Biochemist: How does a nanobody grip an exposed strand edge, where the backbone needs hydrogen-bond partners and the surrounding side chains are mostly greasy? That is the problem posed by this putative restriction endonuclease domain-containing protein from Myxococcota.

The target: MRKAAVYAAAGIPEYWIVNLHDDVVEVSRAPQREARAYTETRVARRGERLELVALPGTSAAVDDLLPED

The starting nanobody: QVQLVESGGGSVQAGGSLRLSCAASGSTGTILTMGWFRQAPGKEREGVAALFPALGLTYYANSVKGRFTVSLDNAKNTVYLQMNSLKPEDTALYYCAALAAVIIIGIDPSGWDYWGQGTQVTVSA

Folding the sequences together gives this model.
């Protein structure tokens, strides 16, 4: 993905895509600058919480990031 | 398509205050991250502040912490940057930027989707 390569090359610790088609949050972590890619990926669903790598101790509920049905 | 329009720039003396506005229009329902950036002549564009409404978080560059405050008026789809205790070093073209469907934590200018045309802030000694 073009955005993932840009973010990883800049060393951004994590980025999230709110995927409204699949009703999930796609999380990318562990950037590799040279590869321009993230090595850790995960899909988070309604009912889950995501902790922020950039702000330890802070979390977000996936339900808050997705629009209500 | 999202359009961002900045306003509120101007000239002030050091120690003064200005409030910048960024009005968002168009398909704004997918915007999850908004930020303020600035670029002084001869320098690289740098991040000033970011707002993550769904997370209830704000982030500031160290150089503006304690002096600048970012806030959101949901009803107007408008983000504000209150700039207090202005210094000549704050002189720059200030840009509003936004990300659709993506959340990043920080103020790195890389990979942002939408940008305004900028509003000039000039701080004289």
């Amino acid at each position: 993905m073009r955005k993932a390569a840009v973010y990883a090359a800049a060393g951004i610790p994590e980025y999230w895509i709110v995927n409204l088609h699949d009703d999930v949050v796609e999380v990318s972590r562990a950037p590799q600058r040279e590869a321009r890619a993230y090595t850790e990926t995960r899909v988070a669903r309604r009912g889950e919480r995501l902790e922020l790598v950039a702000l330890p101790g802070t979390s977000a509920a996936v339900d808050d990031l997705l629009p209500e049905d | 398509q999202v359009q961002l329009v900045e306003s509120g720039g101007g000239s002030v003396q050091a120690g003064g205050s200005l409030r910048l506005s960024c009005a968002a229009s168009g398909s704004t329902g997918t915007i999850l991250t908004m930020g303020w950036f600035r670029q002084a002549p001869g320098k690289e564009r740098e991040g000033v502040a970011a707002l993550f409404p769904a997370l209830g978080l704000t982030y500031y560059a160290n150089s503006v912490k304690g002096r600048f405050t970012v806030s959101l008026d949901n009803a107007k789809n408008t983000v504000y940057l209150q700039m207090n205790s202005l210094k000549p070093e704050d002189t720059a073209l200030y840009y509003c930027a936004a990300l659709a469907a993506v959340i990043i934590i920080g103020i790195d200018p890389s990979g942002w989707d939408y940008w305004g045309q900028g509003t000039q802030v000039t701080v004289s000694a």

Structural biologist: All structures and binding outcomes here are computational estimates, and none has been measured. Numbering runs sequentially along each chain, without an antibody scheme. Initially, Ala101 and Ile103 in the binder's CDR3 pair backbone to backbone with target Val18 and Trp16. Each variant is compared with the parent, the best design so far.

Biochemist: What does G111R do to the binder?

Structural biologist: Gly111 forms a backbone hydrogen bond to target Tyr7. With arginine, computed binding goes down sharply. No reliable pose emerges, but a long, charged side chain may suit this largely nonpolar patch poorly.

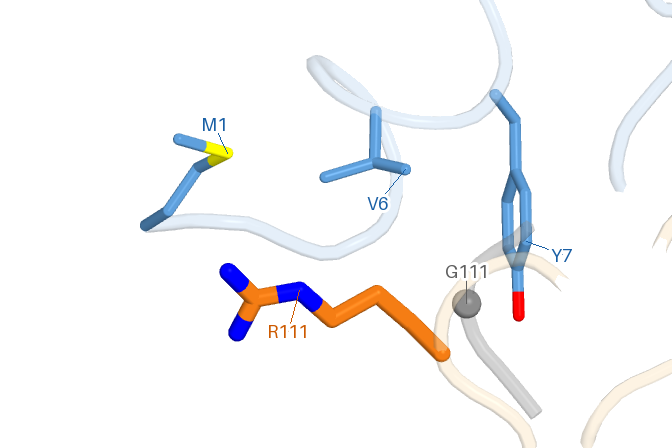
G111R beside target Val6 and Tyr7, with the old side chain gray, the new one orange and target residues blue. Dashes in these pictures mark polar contacts in a single prediction; the text follows the consensus of the predictions, so the two can differ.

Biochemist: And L99F with D113Y?

Structural biologist: Leu99 grazes target Lys3 and Tyr7, while Asp113 forms a salt bridge with that lysine. Predicted affinity falls steeply, and the placement becomes uncertain. Losing the charge pair is a plausible cause, though added bulk at either position could contribute.

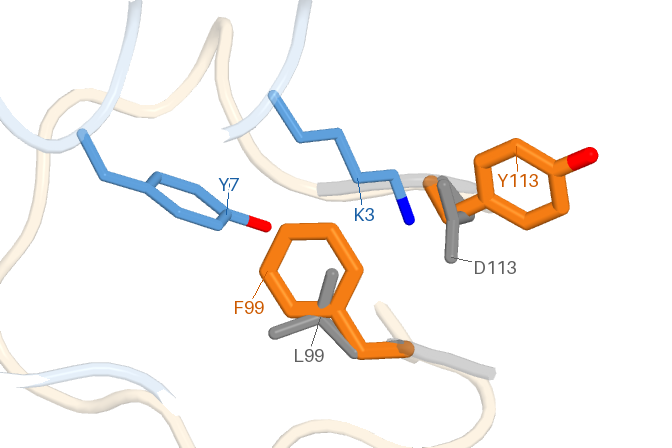
L99F and D113Y near target Lys3 and Tyr7, with the variant laid onto the parent's pose.

Biochemist: What about L32R with G111L?

Structural biologist: Leu32, in CDR1, rests against target Val18, and Gly111 has its bond to Tyr7. The pair is predicted to be advantageous and becomes the parent. Arg32 keeps Val18, reaches target Leu65 and hydrogen-bonds to its backbone, while Leu111 covers target Tyr7 and Ile12. CDR2 gains contacts too, although binder Ile105 loses some. Either swap could supply the benefit.

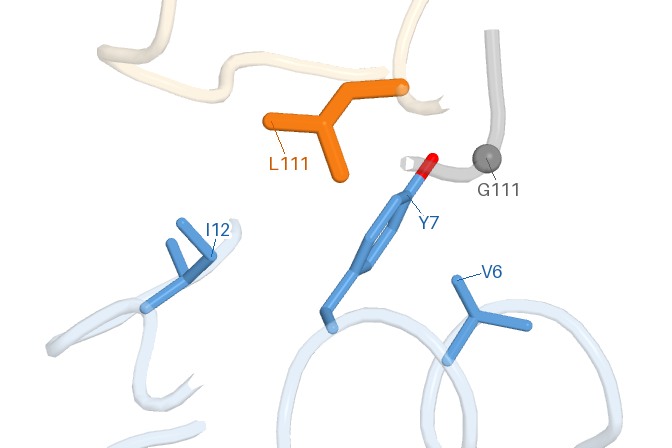
G111L beside target Val6, Tyr7 and Ile12.

Biochemist: Suppose we then make R32S.

Structural biologist: Arg32 spans target Val18 and Leu65 and bonds to the latter's backbone. Computed binding goes down. Serine makes no lasting contact, probably being too short, and binder Leu55 slips off target Thr58 and Ser59.

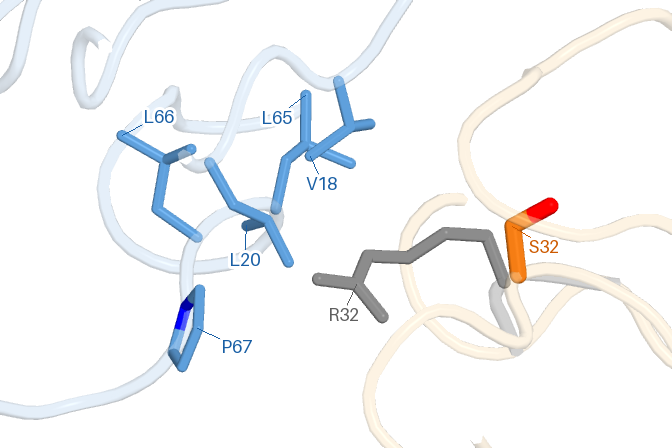
R32S near target Val18, Leu20 and Leu65.

Biochemist: How does L55H with D113F fare?

Structural biologist: Binder Leu55 nestles among target Trp16, Leu52, Thr58, Ser59 and Ala60; Asp113 pairs with target Lys3. The combination is predicted to be severely damaging, leaving no trustworthy pose. It puts a polar ring in a mostly greasy hollow and removes the salt bridge, and either might be responsible.

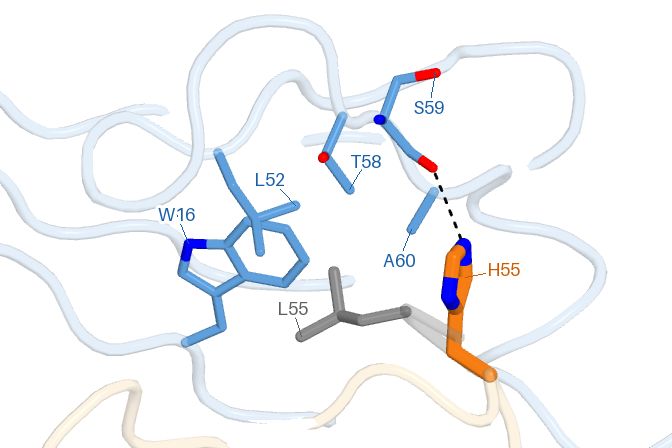
L55H among target Trp16, Leu52, Thr58, Ser59 and Ala60.

Biochemist: And L57Q with L111D?

Structural biologist: Leu57 leans on target Leu55 and Thr58, and Leu111 on target Tyr7 and Ile12. Predicted affinity falls a long way, with no dependable pose. Both swaps make hydrophobic contacts polar, and burying aspartate could be especially costly.

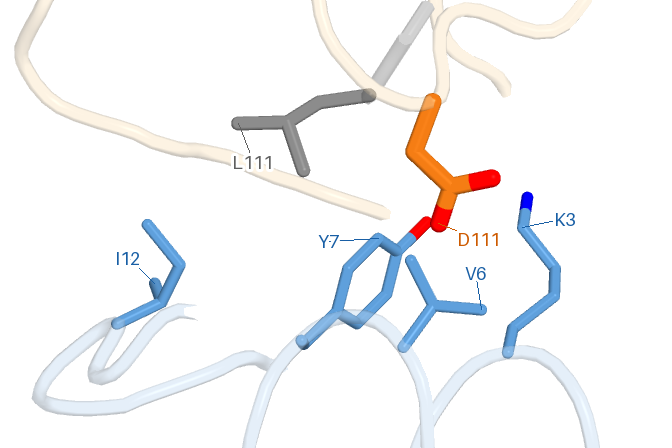
L111D near target Tyr7 and Ile12, with the variant laid onto the parent's pose.

Biochemist: What happens with G106S?

Structural biologist: Gly106 has no persistent contact with the target. Computed binding goes up markedly, making this the parent. Serine only brushes target Ile12, which hardly explains the gain. Replacing a flexible glycine may steady CDR3.

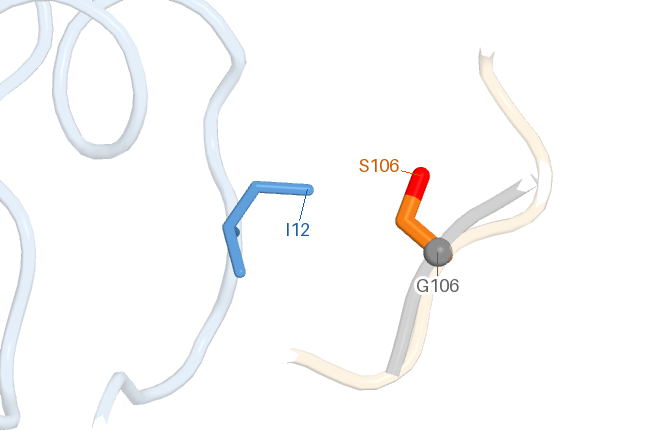
G106S beside target Ile12.

Biochemist: Take R32H together with I104V.

Structural biologist: Arg32 holds target Val18 and Leu65, while Ile104 sits against target Tyr7, Ile12 and Tyr15. Predicted affinity falls sharply. Both replacements retain those partners, including the hydrogen bond to Leu65. Binder Thr30 gains target Leu20 and binder Leu55 loses target Ala60, but such small shifts don't account for the drop.

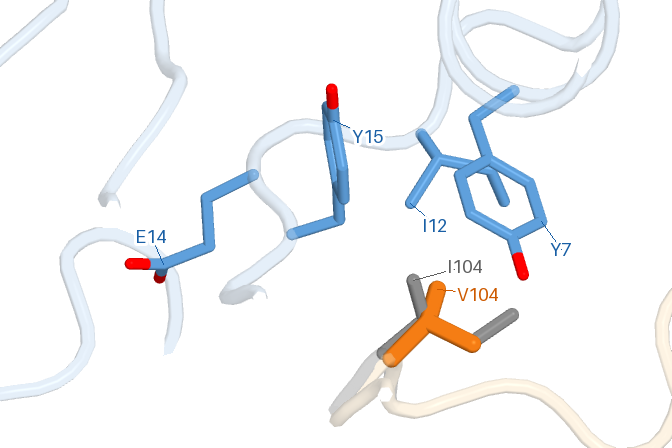
I104V among target Tyr7, Ile12 and Tyr15.

Biochemist: What about two methionines, V102M and I103M?

Structural biologist: Val102 touches target Lys3, Tyr7 and Tyr15. Ile103 pairs with target Trp16 and lies against both it and Leu65. Computed binding goes down heavily. Met102 keeps its partners, and Met103 keeps Trp16 but loses Leu65. Beta-branched residues favor strand geometry, so flexible methionines may hold this segment less well.

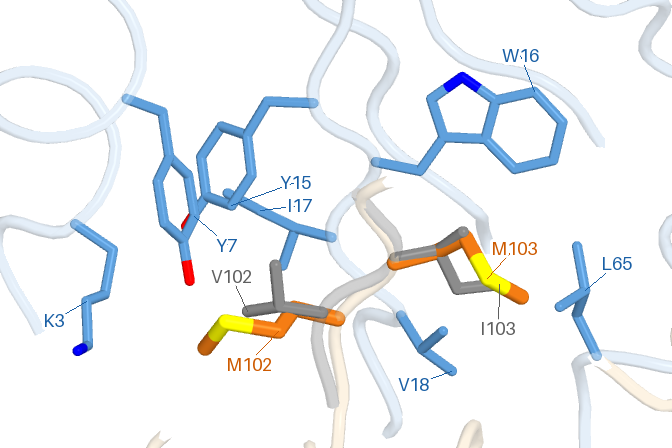
V102M and I103M near target Tyr7, Tyr15, Trp16 and Leu65.

Biochemist: And I104V with S106T?

Structural biologist: Ile104 contacts target Tyr7, Ile12 and Tyr15, and Ser106 skims Ile12. These swaps are predicted to be tolerated, with no clear gain, so the parent stays. Val104 keeps both tyrosines but loses Ile12, which Thr106 still skims. Both changes are conservative, which probably limits their effect.

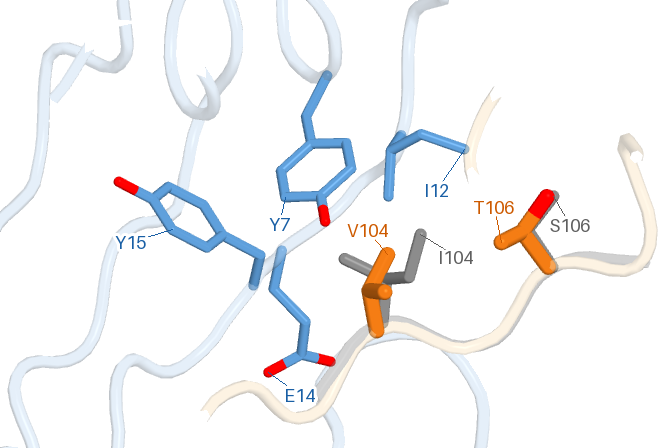
I104V and S106T near target Tyr7, Ile12 and Tyr15.

Biochemist: How does R32K compare?

Structural biologist: Arg32 meets target Val18 and Leu65, including the leucine's backbone. Predicted affinity is essentially unchanged, and arginine is kept. Lysine gives up the packing against Leu65 but retains Val18 and the hydrogen bond, suggesting that a long chain with a positive tip suffices.

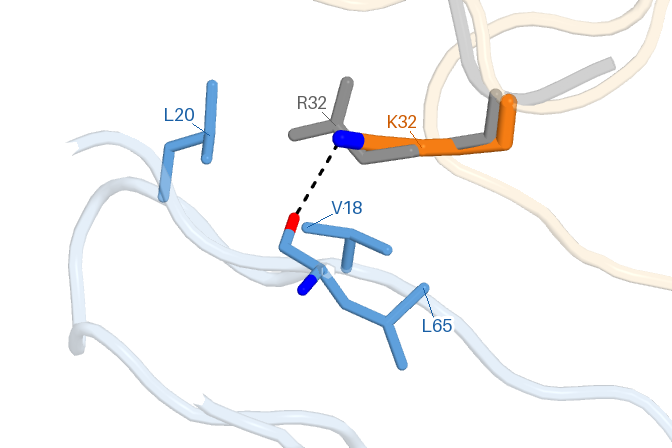
R32K near target Val18, Leu20 and Leu65.

Biochemist: What of L57V with I104W?

Structural biologist: Leu57 touches target Leu55 and Thr58, and Ile104 occupies the patch formed by target Tyr7, Ile12 and Tyr15. The pair is predicted to be very damaging. Val57 loses Thr58. Trp104 abandons its patch for target Glu14, Trp16, Leu52, Ala54 and Leu55, bonding to the Trp16 backbone, while binder Ile105 loses Leu52. The indole may be too large for the original site.

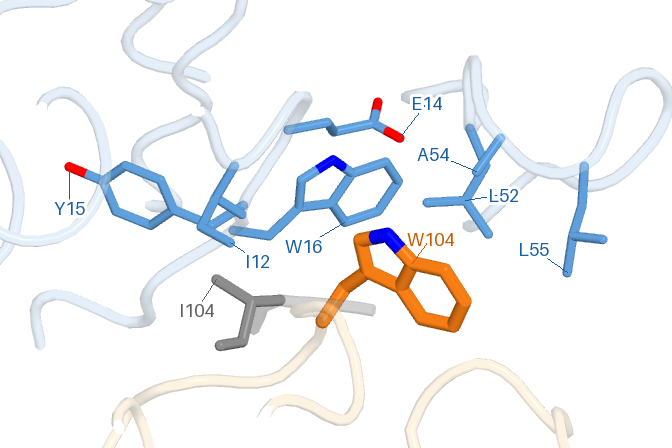
I104W near target Glu14, Trp16, Leu52, Ala54 and Leu55.

Biochemist: And T30F with A54N?

Structural biologist: Thr30 just reaches target Leu20, and binder Ala54 rests on target Leu65. Computed binding goes down. Phe30 engages Leu20, and Asn54 keeps Leu65 while adding a hydrogen bond to the backbone of target Asp64. However, binder Leu55 loses target Thr58, Ser59 and Ala60, which may outweigh those additions.

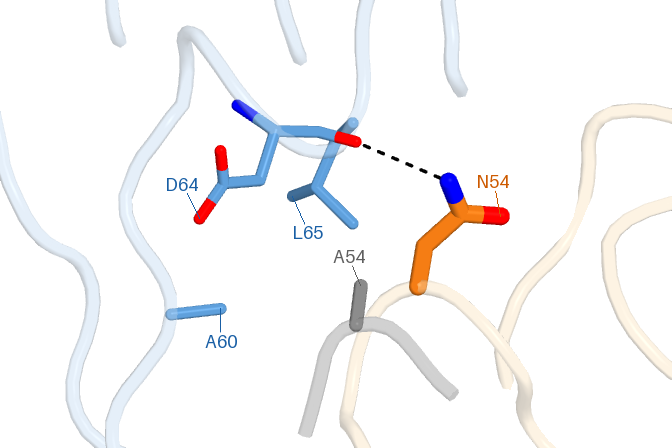
A54N beside target Ala60, Asp64 and Leu65.

Biochemist: What does I104W do alone?

Structural biologist: Ile104 again starts among target Tyr7, Ile12 and Tyr15. Predicted affinity falls drastically. Tryptophan moves over to target Leu52, Ala54 and Leu55. Binder Ala101 and Ile103 lose their backbone bonds, and Val102 pairs with target Trp16 instead. Accommodating the ring apparently pushes the strand out of register.

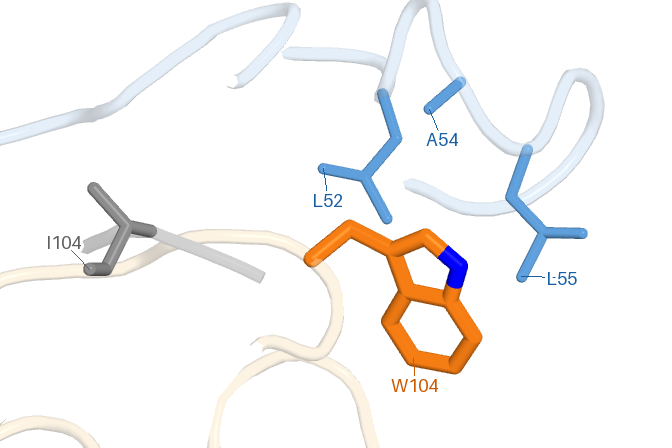
I104W near target Leu52, Ala54 and Leu55, with the parent laid onto the new pose.

Biochemist: And R32H alone?

Structural biologist: Arg32 lies across target Val18 and Leu65, bonded to the Leu65 backbone. This swap is predicted to be damaging, though less so than when paired with I104V. Histidine preserves all those contacts, so they offer no explanation. Since lysine is tolerated, reach or positive charge may matter.

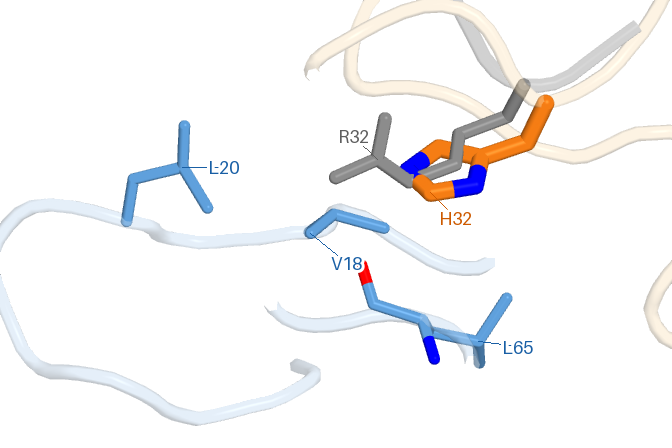
R32H near target Val18, Leu20 and Leu65.

Biochemist: What comes of L57Y?

Structural biologist: Leu57 contacts target Leu55 and Thr58. Computed binding stays about level, and the parent stands. Tyrosine keeps only target Leu55. Binder Leu55 loses target Thr58, Ser59 and Ala60, while binder Ile105 regains target Ala54 and Leu55, so losses and gains may cancel.

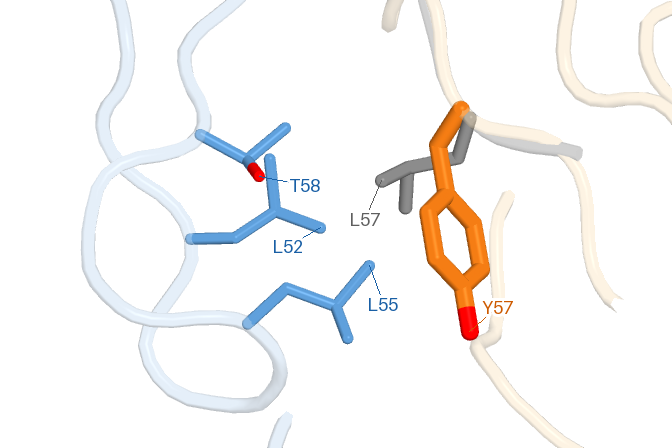
L57Y beside target Leu52, Leu55 and Thr58.

Biochemist: How about A101L with I104V?

Structural biologist: Ala101 offers only its backbone bond to target Val18, and Ile104 touches target Tyr7, Ile12 and Tyr15. Predicted affinity rises, and this variant becomes the parent. Leu101 keeps the bond and adds side-chain contact with target Val18 and Leu20. Val104 retains all its partners, and binder Val102 gains target Ile17. The extra hydrophobic coverage is a plausible reason, though neither swap is tested alone.

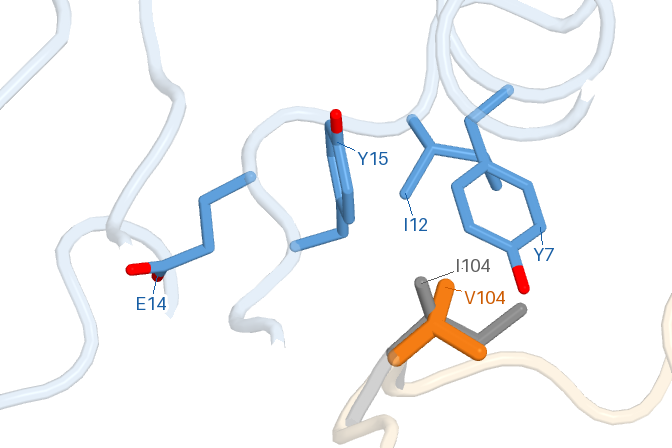
I104V beside target Tyr7, Ile12, Glu14 and Tyr15.

Biochemist: And L111Y?

Structural biologist: Leu111 covers target Tyr7 and Ile12. With tyrosine, computed binding goes down. The ring keeps both and adds target Val6, but binder Val102 loses target Tyr7 and Ile17. The larger side chain may unsettle the neighboring strand.

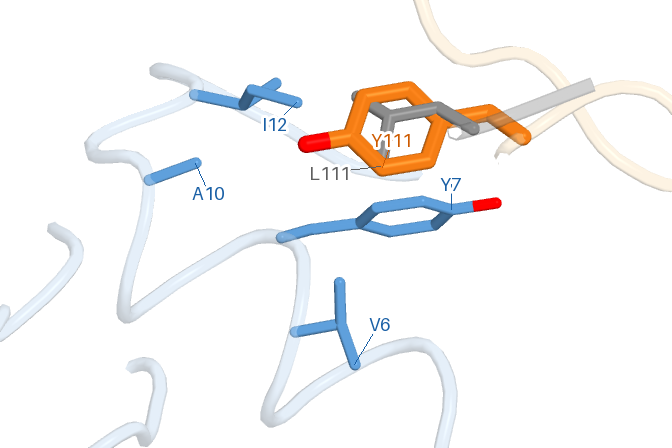
L111Y near target Val6, Tyr7 and Ile12.

Biochemist: Which design comes out best overall?

Structural biologist: The one carrying L32R, A101L, I104V, G106S and G111L. Its predicted binding is far stronger than the starting design's, and its interface is modelled with confidence.

Its sequence: QVQLVESGGGSVQAGGSLRLSCAASGSTGTIRTMGWFRQAPGKEREGVAALFPALGLTYYANSVKGRFTVSLDNAKNTVYLQMNSLKPEDTALYYCAALALVIVISIDPSLWDYWGQGTQVTVSA

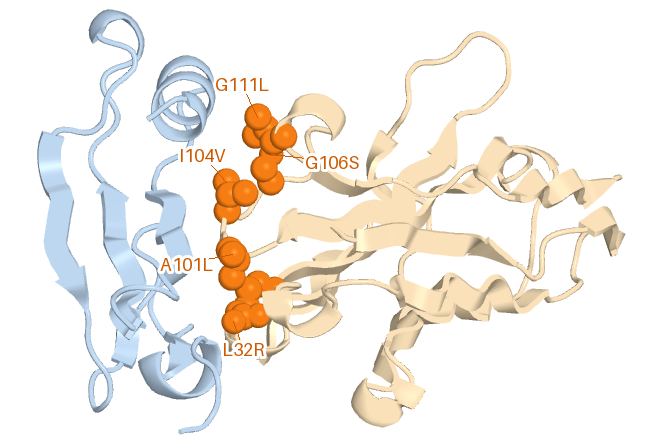
The final complex, with the target pale blue, the binder pale orange and side chains that differ from the start as orange spheres.

Biochemist: So what does this target want from a binder?

Structural biologist: The predictions favor a CDR3 strand held in register, with binder positions 101 and 103 bonded to the backbone of target Val18 and Trp16. Aliphatic side chains line it: leucine at 101, valine at 102, isoleucine at 103 and 105, and valine or isoleucine at 104. Position 106 favors serine over glycine, with threonine apparently acceptable, and leucine at 111 suits target Tyr7 and Ile12.

Around that core, they favor arginine or lysine at 32, reaching the backbone of target Leu65. The best design also retains binder Leu55 in the hollow beside target Trp16, and Asp113 opposite target Lys3, although both are changed only in paired swaps. Position 57 accepts leucine or tyrosine.

The predictions disfavor tryptophan at 104, serine or histidine at 32, the methionine pair at 102 and 103, and charge or an aromatic ring at 111. An added contact is no sure gain when it displaces a neighbor's.